Reviewing a 91-residue minibinder against a DUF2939 domain-containing protein

The target is a DUF2939 domain-containing protein from Rhodobacterales; DUF marks a domain of unknown function. The chain shown may be one domain of it.

Target sequence: MSIFRTAVLALLVLGHGGAALAGDFDDQMKAFYQASIQPWARSPQILDAVAAQNLRTADLTQDDIDRLDKQWVSEIGTGSAPLIDSVTRSPVSDMLRAQLMAMKGAVTEIIVMDARGLNVATSSVPSDYWQGDEAKYQETYGVGPEAMNFGEVEFDDSFLKYQGQISFTLVDPETGTSIGAMTVAVDAEEFL

Starting binder: MTEEELDKIVKYILPGAEEKFPIHRSFLKRIVERLEEKARNGELSDDDEIEANEETQKFLDKQGLSEEEKLAYMKRFQLFVYFLMKKLRKQ

This is the structural model for those sequences.
Amino acid sequence: MSIFRTAVLALLVLGHGGAALAGDFDDQMKAFYQASIQPWARSPQILDAVAAQNLRTADLTQDDIDRLDKQWVSEIGTGSAPLIDSVTRSPVSDMLRAQLMAMKGAVTEIIVMDARGLNVATSSVPSDYWQGDEAKYQETYGVGPEAMNFGEVEFDDSFLKYQGQISFTLVDPETGTSIGAMTVAVDAEEFL
Amino acid sequence: MTEEELDKIVKYILPGAEEKFPIHRSFLKRIVERLEEKARNGELSDDDEIEANEETQKFLDKQGLSEEEKLAYMKRFQLFVYFLMKKLRKQ
């Protein structure tokens, strides 16, 4: 199977009239999700961490969220980062980093969000604590339990790569209700 | 495109290659400048993306790269030129 895919890509890249890339990448992102993300993304360890954080964050006001978001930004690059550490130094975040390593660079970042759009676990340190004003949250948790969002492919100055974000709602498997969201940044070479 | 932006794309397309393939940067710069000039003149078309890909394949065939290296270069170059063309068409 992989030999056929490699040979097909080589022919498309090397030989056929210097092909131009066609259109957006939504079908390729969906295929990557099904093959490489879906098998691990809804593990009980991830879902339990989201549910536990939802209990802690359910009553936060938007002013509380804005204050925490500013705290997160202020902690980036400092020697004392208790909010960032509470997210990034968790067993779930360790699991996410192990998943990135297993995928050998195909995925560069994973962010798990709670029902308010706040970071629960992350593979790296995102620029913000609150994701609730972004499509990765609004077009998934904000829409419903089966929602997905395929972000536009863009060049990322931090990773020096073209990446697309694949985002989807996390659900309680017993009730089917939305409890959070996940976004996965994928090297756009995976979509060729 | 600024020189700093070009440096980032050079590192993206063939990381760590500057000493091994010193003409790689100048080749990319020539492609970018040609496309930018065509865009300024209102002459940019879809054929330019195809021609850039074909020219780059011919360039790579002369550089002594492995087949794996050429495939990786072309994947990254295709992404780069696609998004460069998209940006230039909006101007």
């Amino acid at each position: 199977m992989s030999i056929f895919r490699t040979a097909v890509l080589a022919l498309l890249v090397l030989g056929h009239g210097g092909a131009a890339l066609a259109g957006d990448f939504d079908d390729q992102m969906k295929a990557f999700y099904q093959a490489s993300i879906q098998p691990w993304a809804r593990s009980p360890q991830i879902l339990d961490a989201v549910a536990a954080q939802n209990l802690r964050t359910a009553d936060l006001t938007q002013d509380d969220i804005d204050r925490l978001d500013k705290q997160w930004v202020s902690e980036i690059g400092t020697g004392s980062a208790p909010l960032i550490d509470s997210v990034t130094r968790s067993p779930v975040s360790d699991m996410l980093r192990a998943q990135l390593m297993a995928m050998k660079g195909a995925v560069t970042e994973i962010i798990v969000m709670d029902a308010r759009g706040l970071n629960v676990a992350t593979s790296s340190v995102p620029s913000d604590y609150w994701q609730g004003d972004e499509a990765k949250y609004q077009e998934t948790y904000g829409v419903g339990p089966e929602a997905m969002n395929f972000g536009e492919v863009e060049f990322d100055d931090s990773f020096l790569k073209y990446q697309g974000q694949i985002s989807f709602t996390l659900v309680d498997p017993e009730t089917g209700t939305s409890i959070g969201a996940m976004t996965v940044a994928v090297d756009a070479e995976e979509f060729l | 495109m600024t020189e700093e932006e070009l440096d980032k794309i050079v590192k993206y397309i063939l990381p760590g290659a500057e000493e091994k393939f010193p003409i790689h940067r100048s080749f990319l710069k020539r492609i970018v400048e040609r496309l930018e000039e065509k865009a300024r003149n209102g002459e940019l078309s879809d054929d330019d993306e195809i021609e850039a890909n074909e020219e780059t394949q011919k360039f790579l065939d002369k550089q002594g790269l492995s087949e794996e290296e050429k495939l990786a270069y072309m994947k990254r170059f295709q992404l780069f030129v696609y998004f460069l063309m998209k940006k230039l068409r909006k101007q």

The site combines a greasy strand region (F155, L160, Y162), a loop carrying the acidic D157, the C-terminal stretch A188, E189 and L192, and a loop around G18 to G23. The binder met it mainly with helix 1 (K8, I9, Y12) and helix 4 (K75, R76, L79, Y82, F83), while helix 3 (E49, I50, N53, E54) lay along the glycine-rich loop. Both the structures and the verdicts below are a prediction model's reading of the interface, not laboratory findings. Each variant was built on the parent sequence, the best design so far, and replaced it only if it was predicted to do better.

1. The first variant joined E54L/K75G/L79A. In the starting design, binder E54 rested on target G18, K75 on L192, and L79 on Y162, A188, E189 and L192. The variant was much less likely to bind, by the model, so the parent sequence stayed. None of the three new residues had a settled placement on the target. Removing most of the side chain at 75 and 79 probably cost greasy contact, but the three effects cannot be separated.

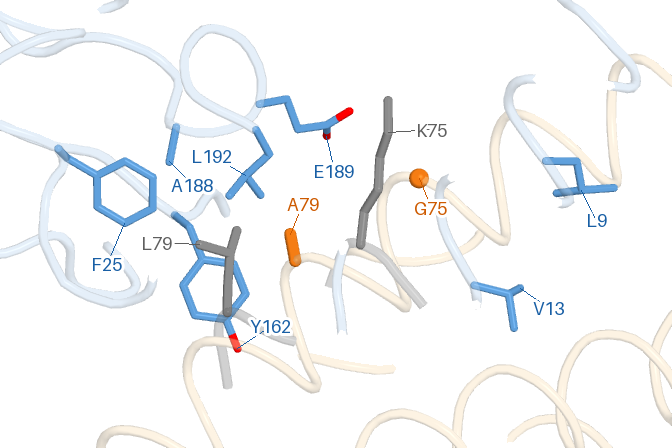
Close-up of L79A and K75G, with the old side chains gray, the new ones orange and target residues L9, V13, F25, Y162, A188, E189 and L192 blue. In every panel, a dashed line is a polar contact in that particular model; some don't hold up in repeat predictions, and the text doesn't count them.

2. Next came E33→D in helix 2, where E33 had no lasting contact with the target. The model rated the variant about as likely to bind as its parent sequence, which was kept. D33 made no lasting contact either, though the predicted pose moved somewhat. The swap keeps the negative charge and shortens the side chain, a small change away from the interface.

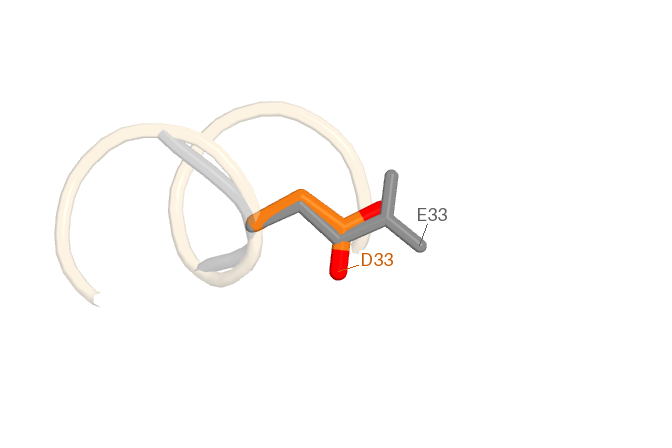
Close-up of E33→D, with the old binder laid onto the new pose; no target residue is close enough to be drawn.

3. L79→S was a lone substitution in helix 4, at the leucine that covered Y162, A188, E189 and L192. By the model, the variant was much less likely to bind, and the parent sequence remained. S79 had no reliable position against the target. Serine is smaller and more polar than leucine, so it probably could not replace that greasy contact.

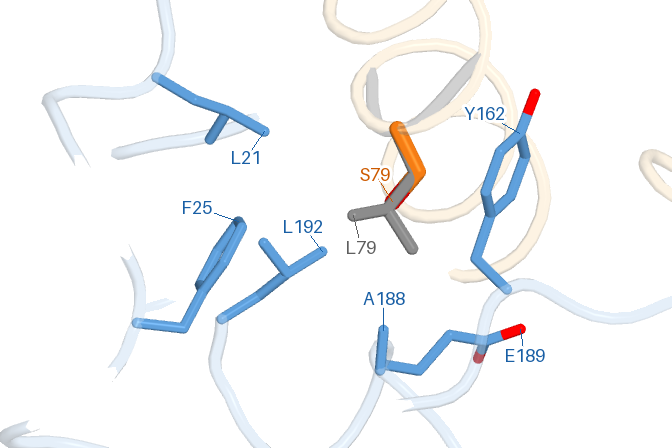
Close-up of L79→S, laid onto the earlier design's pose, with target residues L21, F25, Y162, A188, E189 and L192.

4. E49A/I50L/K75F changed two helix 3 positions and one in helix 4. E49 had touched A20 and used its side chain to hydrogen-bond the backbone of L21; I50 had sat on G18 and K75 on L192. The prediction was level with the parent sequence, which was not replaced. F75 now spread over M1, R5, L9 and E189, L50 met L14, and A49 only grazed V13. Meanwhile L79 lost A188 and E189, so the new aromatic contacts may have been offset by losses elsewhere.

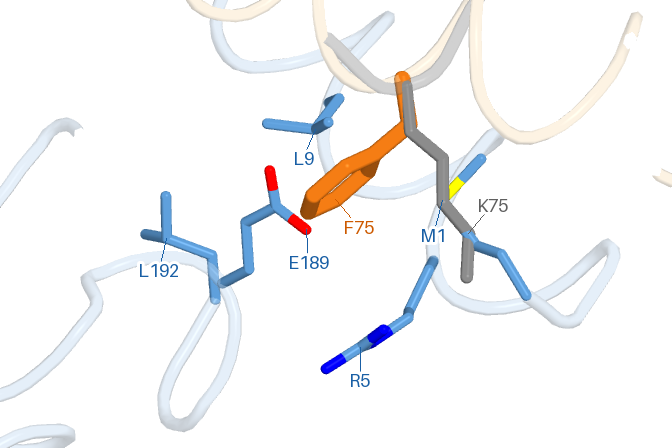
Close-up of K75→F, with the old binder laid onto the new pose and target residues M1, R5, L9, E189 and L192.

5. E67→T altered a helix 4 residue that had no steady target contact in this parent sequence. The variant was about equally likely to bind, by the model, and was not carried forward. T67 made no steady contact. The pose shifted, and Y82 gained a side-chain hydrogen bond to the backbone of L21, without a visible benefit overall.

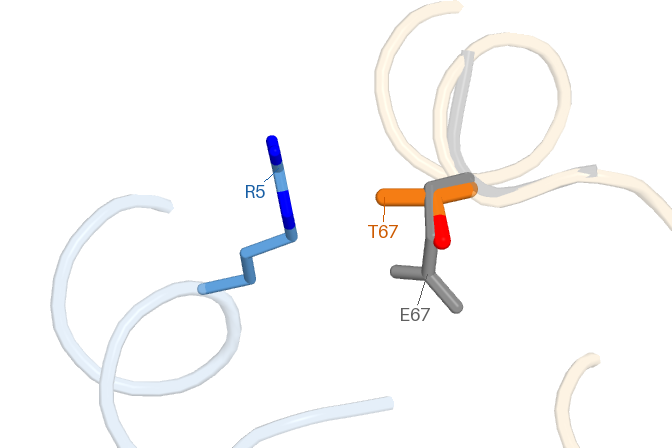
Close-up of E67→T, with the old binder laid onto the new pose and target residue R5.

6. L71M/K75R/Q78A fell entirely in helix 4. L71 had no steady contact, K75 lay against L192, and Q78 lightly brushed L12, V13, A19 and L21. This variant was more likely to bind, by the model, and became the parent sequence. R75 kept the L192 contact and added a salt bridge to E189, plus a side-chain hydrogen bond to that residue's backbone; M71 and A78 had no steady contact. A positive side chain beside acidic E189 is a plausible help, but the gain belongs to the trio as tested.

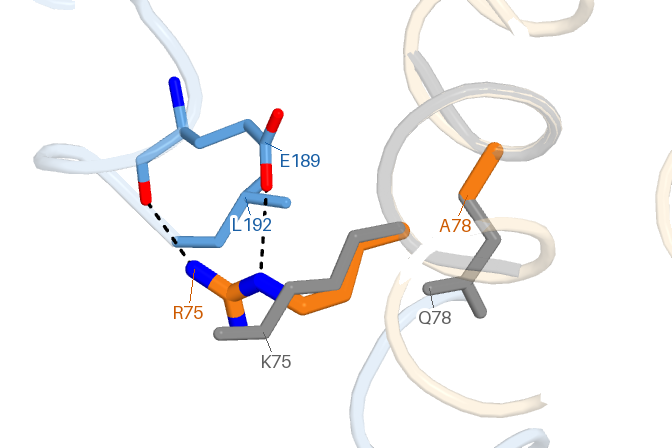
Close-up of K75→R and Q78→A, with the old binder laid onto the new pose and target residues E189 and L192.

7. R75→L then tested that arginine alone, with its salt bridge and hydrogen bond to E189 and its contact with L192. The model judged the variant less likely to bind, and the parent sequence was retained. L75 touched L9, E189 and L192, but leucine carries no charge to pair with E189, which probably mattered. L79 also lost A188, and Y82 lost F25.

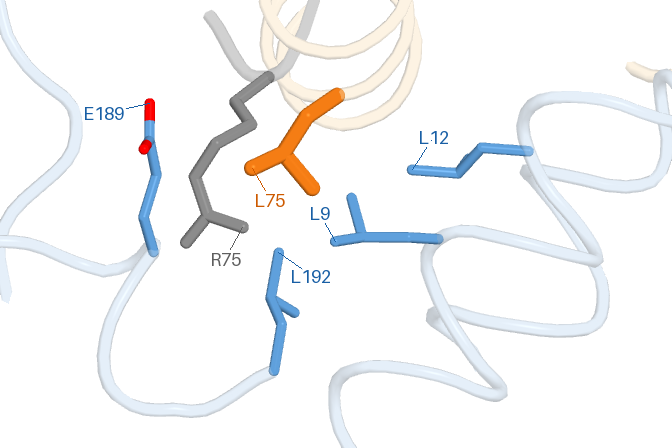
Close-up of R75→L, with target residues L9, L12, E189 and L192.

8. Y12Q/I50V/E67A spanned three helices. Y12 had covered F155, L160, K161 and Y162; I50 had met L14; and E67, in this parent sequence, touched M1 and formed a salt bridge with R5. The result was a variant less likely to bind, by the model, and it was dropped. Q12 kept F155, L160 and Y162 but lost K161, V50 only skimmed A19 and A20, and A67 had no steady contact. Losing an aromatic ring and a charge pair may both have hurt; the variant cannot say which dominated.

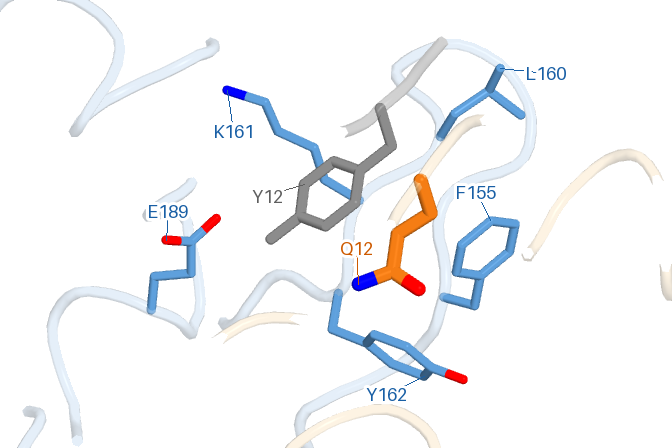
Close-up of Y12→Q, with target residues F155, L160, K161, Y162 and E189.

9. K8F/Q57Y/K86Y introduced three aromatic residues. K8 had paired with D157 and lain against F155 and L160, while Q57 and K86 had only light contact with L9 and G23. The variant was much less likely to bind, by the model, leaving the parent sequence in place. No trustworthy arrangement was predicted for any of the new residues. Phenylalanine cannot supply the positive charge that faced D157, a possible contributor among the three changes.

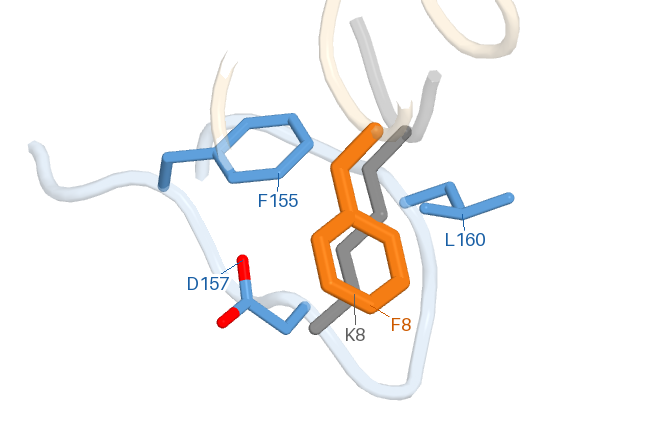
Close-up of K8→F, with target residues F155, D157 and L160.

10. In D61P/E67R/F80D, D61 had no steady target contact, E67 touched M1 and paired with R5, and F80 lightly met Y162. The model considered this variant much less likely to bind, so the parent sequence stood. P61 and R67 had no steady contact, while D80 touched and hydrogen-bonded Y162. R75 lost its hydrogen bond to the backbone of E189. Proline is generally unfavorable within a helix, and R67 reverses the charge that had faced R5; either could have contributed.

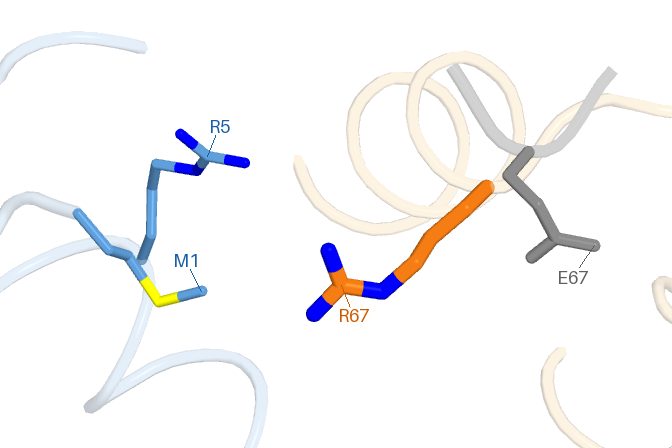
Close-up of E67→R, with target residues M1 and R5.

11. F80→M was made alone, at a helix 4 residue in slight contact with Y162. The variant came out less likely to bind, by the model, and the parent sequence was kept. M80 actually made firmer contact with Y162, so the listed contacts do not explain the loss.

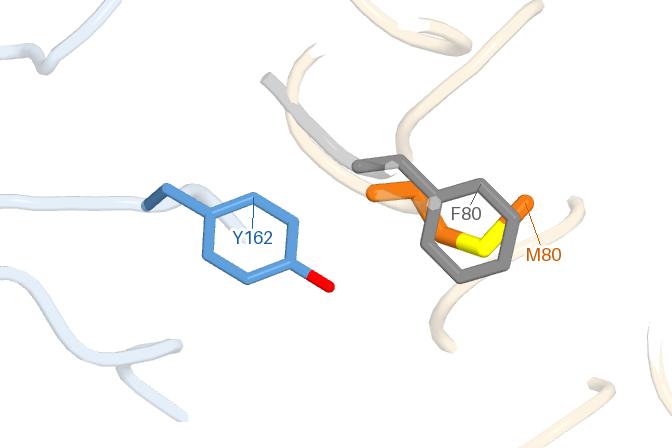
Close-up of F80→M, with target residue Y162.

12. Y12→K isolated the helix 1 tyrosine that lay over F155, L160, K161 and Y162. By the model, the variant was much less likely to bind, and it was set aside. K12 had no dependable placement. Lysine replaces an aromatic ring with a flexible, charged chain, probably a poor exchange against this largely greasy patch.

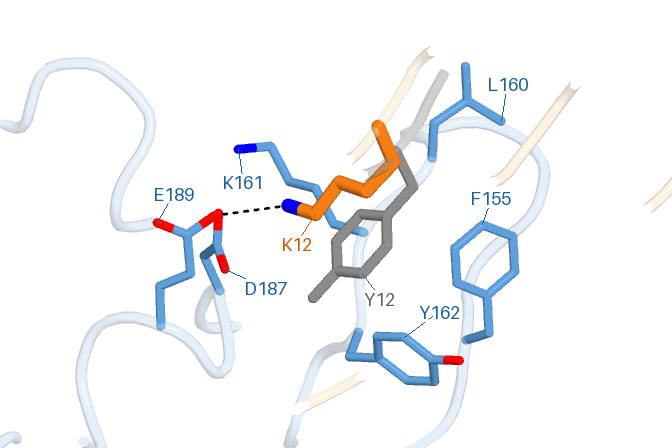
Close-up of Y12→K, with target residues F155, L160, K161, Y162, D187 and E189.

13. I9N/E67D/Y82K changed helices 1 and 4. I9 had met F155; E67 had touched M1 and paired with R5; Y82 had contacted L21 and F25, with a side-chain hydrogen bond to the backbone of L21. The variant was much less likely to bind, by the model, and the parent sequence continued. N9 hydrogen-bonded Y162 instead of covering F155, D67 had no steady contact, and K82 kept only F25. Making two greasy contact positions more polar is a likely cost, though the three substitutions remain entangled.

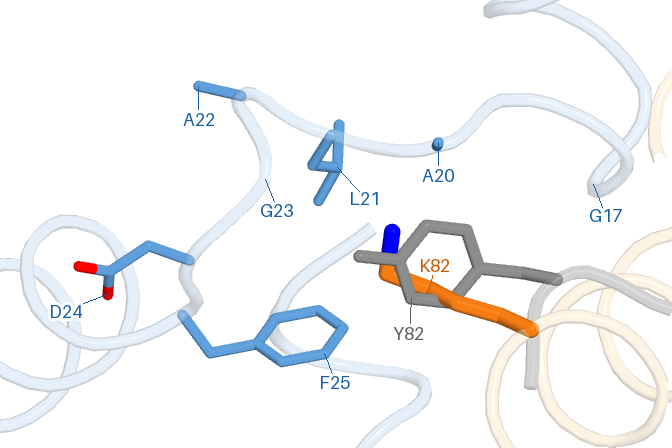
Close-up of Y82→K, with target residues G17, A20, L21, A22, G23, D24 and F25.

14. F83→V was a single change in helix 4, where F83 had touched F25, V153 and Y162. The model found the variant more likely to bind, and it became the new parent sequence. V83 kept V153 and Y162 but gave up F25. As the pose shifted, I9, L79 and F80 all gained contact with Y162, while K8 lost its packing against D157 and Y12 lost L160. The smaller, still greasy valine may have let its neighbors settle better.

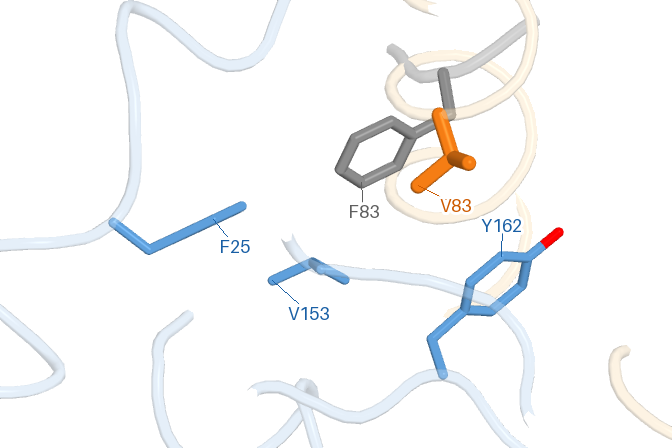
Close-up of F83→V, with target residues F25, V153 and Y162.

15. D46P/A78K/Y82I followed. D46 and A78 had no steady target contact; Y82 met L21 and F25, and its side chain hydrogen-bonded the backbone of G23. This variant was less likely to bind, by the model, so the parent sequence held. P46 and K78 still made no steady contact, while I82 touched G23 and F25. Isoleucine's side chain cannot form tyrosine's hydrogen bond, a possible part of the loss, but the proline within helix 3 is another candidate.

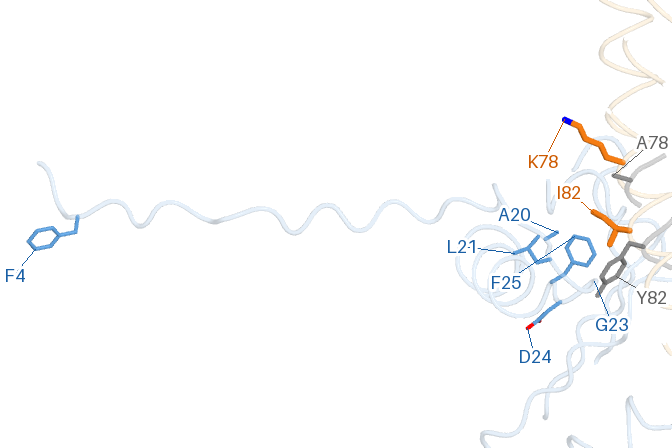
Close-up of Y82→I and A78→K, with target residues F4, A20, L21, G23, D24 and F25.

16. K8L/Y12M/E49K touched helices 1 and 3. K8 had paired with D157 and met F155 and L160, Y12 had covered F155, K161 and Y162, and E49 had grazed L21. The variant was much less likely to bind, by the model, and did not advance. L8 and M12 still had greasy contacts, and K49 lightly met L14 and G15. What disappeared was the charge pair with D157 and the aromatic ring at 12, either of which may matter.

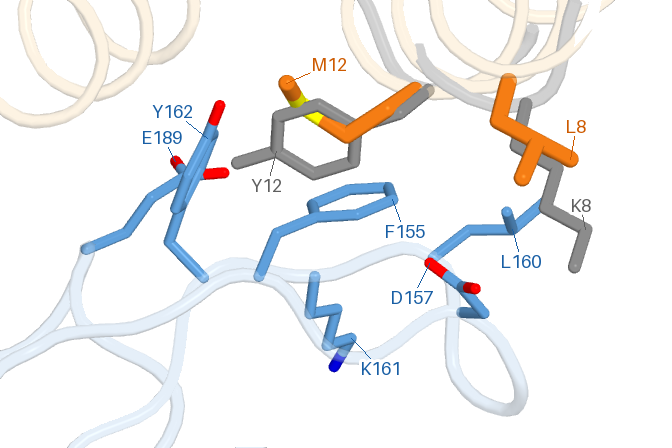
Close-up of Y12→M and K8→L, with target residues F155, D157, L160, K161, Y162 and E189.

17. I50→L was tried alone in helix 3, where I50 had no steady contact in this parent sequence. The prediction was essentially unchanged, and the parent sequence was retained. L50 also lacked steady contact, and the two side chains are similar in size and greasiness, although the pose moved.

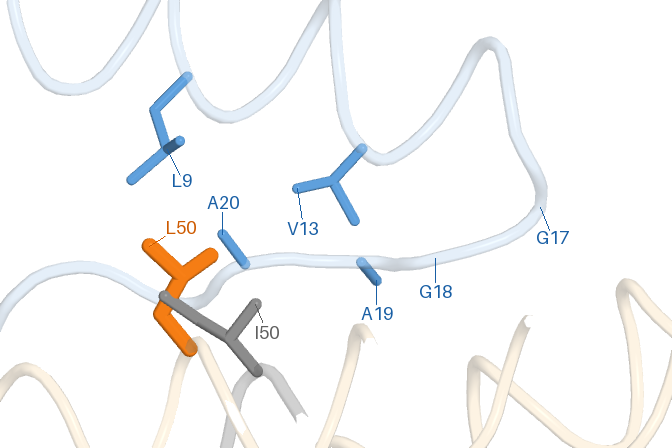
Close-up of I50→L, with target residues L9, V13, G17, G18, A19 and A20.

18. E49→Y replaced a helix 3 glutamate that only grazed L21. The variant was less likely to bind, by the model, and the parent sequence was left standing. Y49 did reach L12, and the pose shifted; that added contact gives no explanation for the poorer prediction.

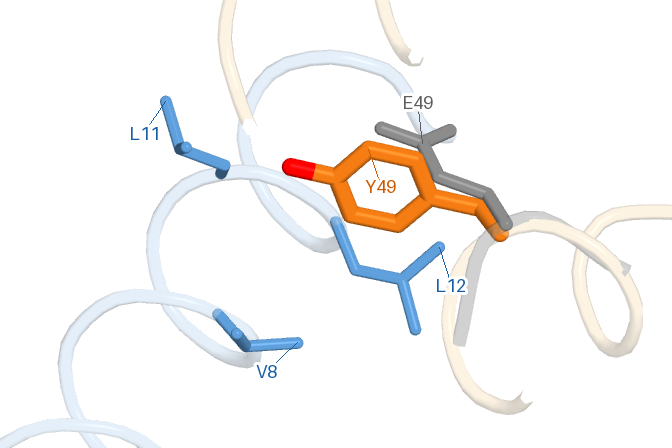
Close-up of E49→Y, with the old binder laid onto the new pose and target residues V8, L11 and L12.

The overall best was therefore the starting design with L71M/K75R/Q78A and F83V, predicted to be much more likely to bind than the start, with a confidently modeled interface.

Final binder: MTEEELDKIVKYILPGAEEKFPIHRSFLKRIVERLEEKARNGELSDDDEIEANEETQKFLDKQGLSEEEKMAYMRRFALFVYVLMKKLRKQ

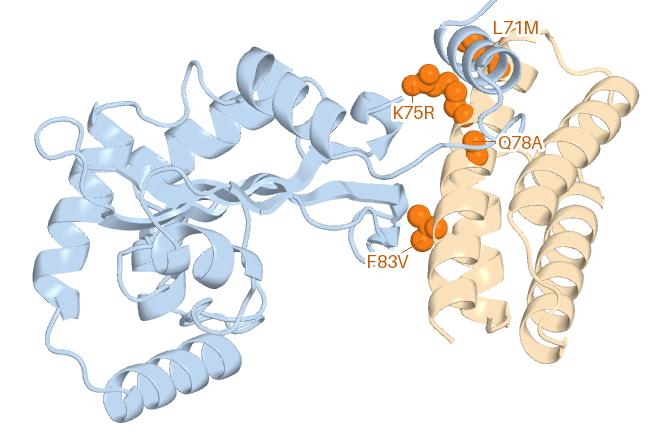
The whole final complex, with the target pale blue, the binder pale orange and the side chains that differ from the start shown as orange spheres.

For this target, the predictions favor a greasy center with well-placed charges around it. L79 is the clearest anchor: it spans Y162, A188, E189 and L192, and serine alone was heavily penalized. Y12 should stay aromatic over F155, K161 and Y162; lysine alone failed badly in the model, and glutamine and methionine also appeared in poorer variants, though with other changes. At 83, compact, greasy valine was preferred to phenylalanine against V153 and Y162. Position 80 favors phenylalanine over methionine, for reasons the contacts leave open.

Position 75 favors arginine, which faces E189 and L192; leucine alone did worse there. K8 pairs with D157 and Y82 reaches L21, F25 and the backbone of G23, so keeping both is the cautious choice, although their replacements were tested only in groups. The same caution applies to greasy I9 beside F155 and Y162. R76, paired with E189, and K90, paired with E152, were never varied.

Position 50 tolerated leucine, while tyrosine at 49 was unfavorable. Avoid shrinking L79, putting a charge at 12, or assuming that more contact means better binding: M80 and Y49 both gained contact and were still predicted to do worse. Prolines within helix 3 appeared only in poorer combinations, so they are a risk rather than a proven fault.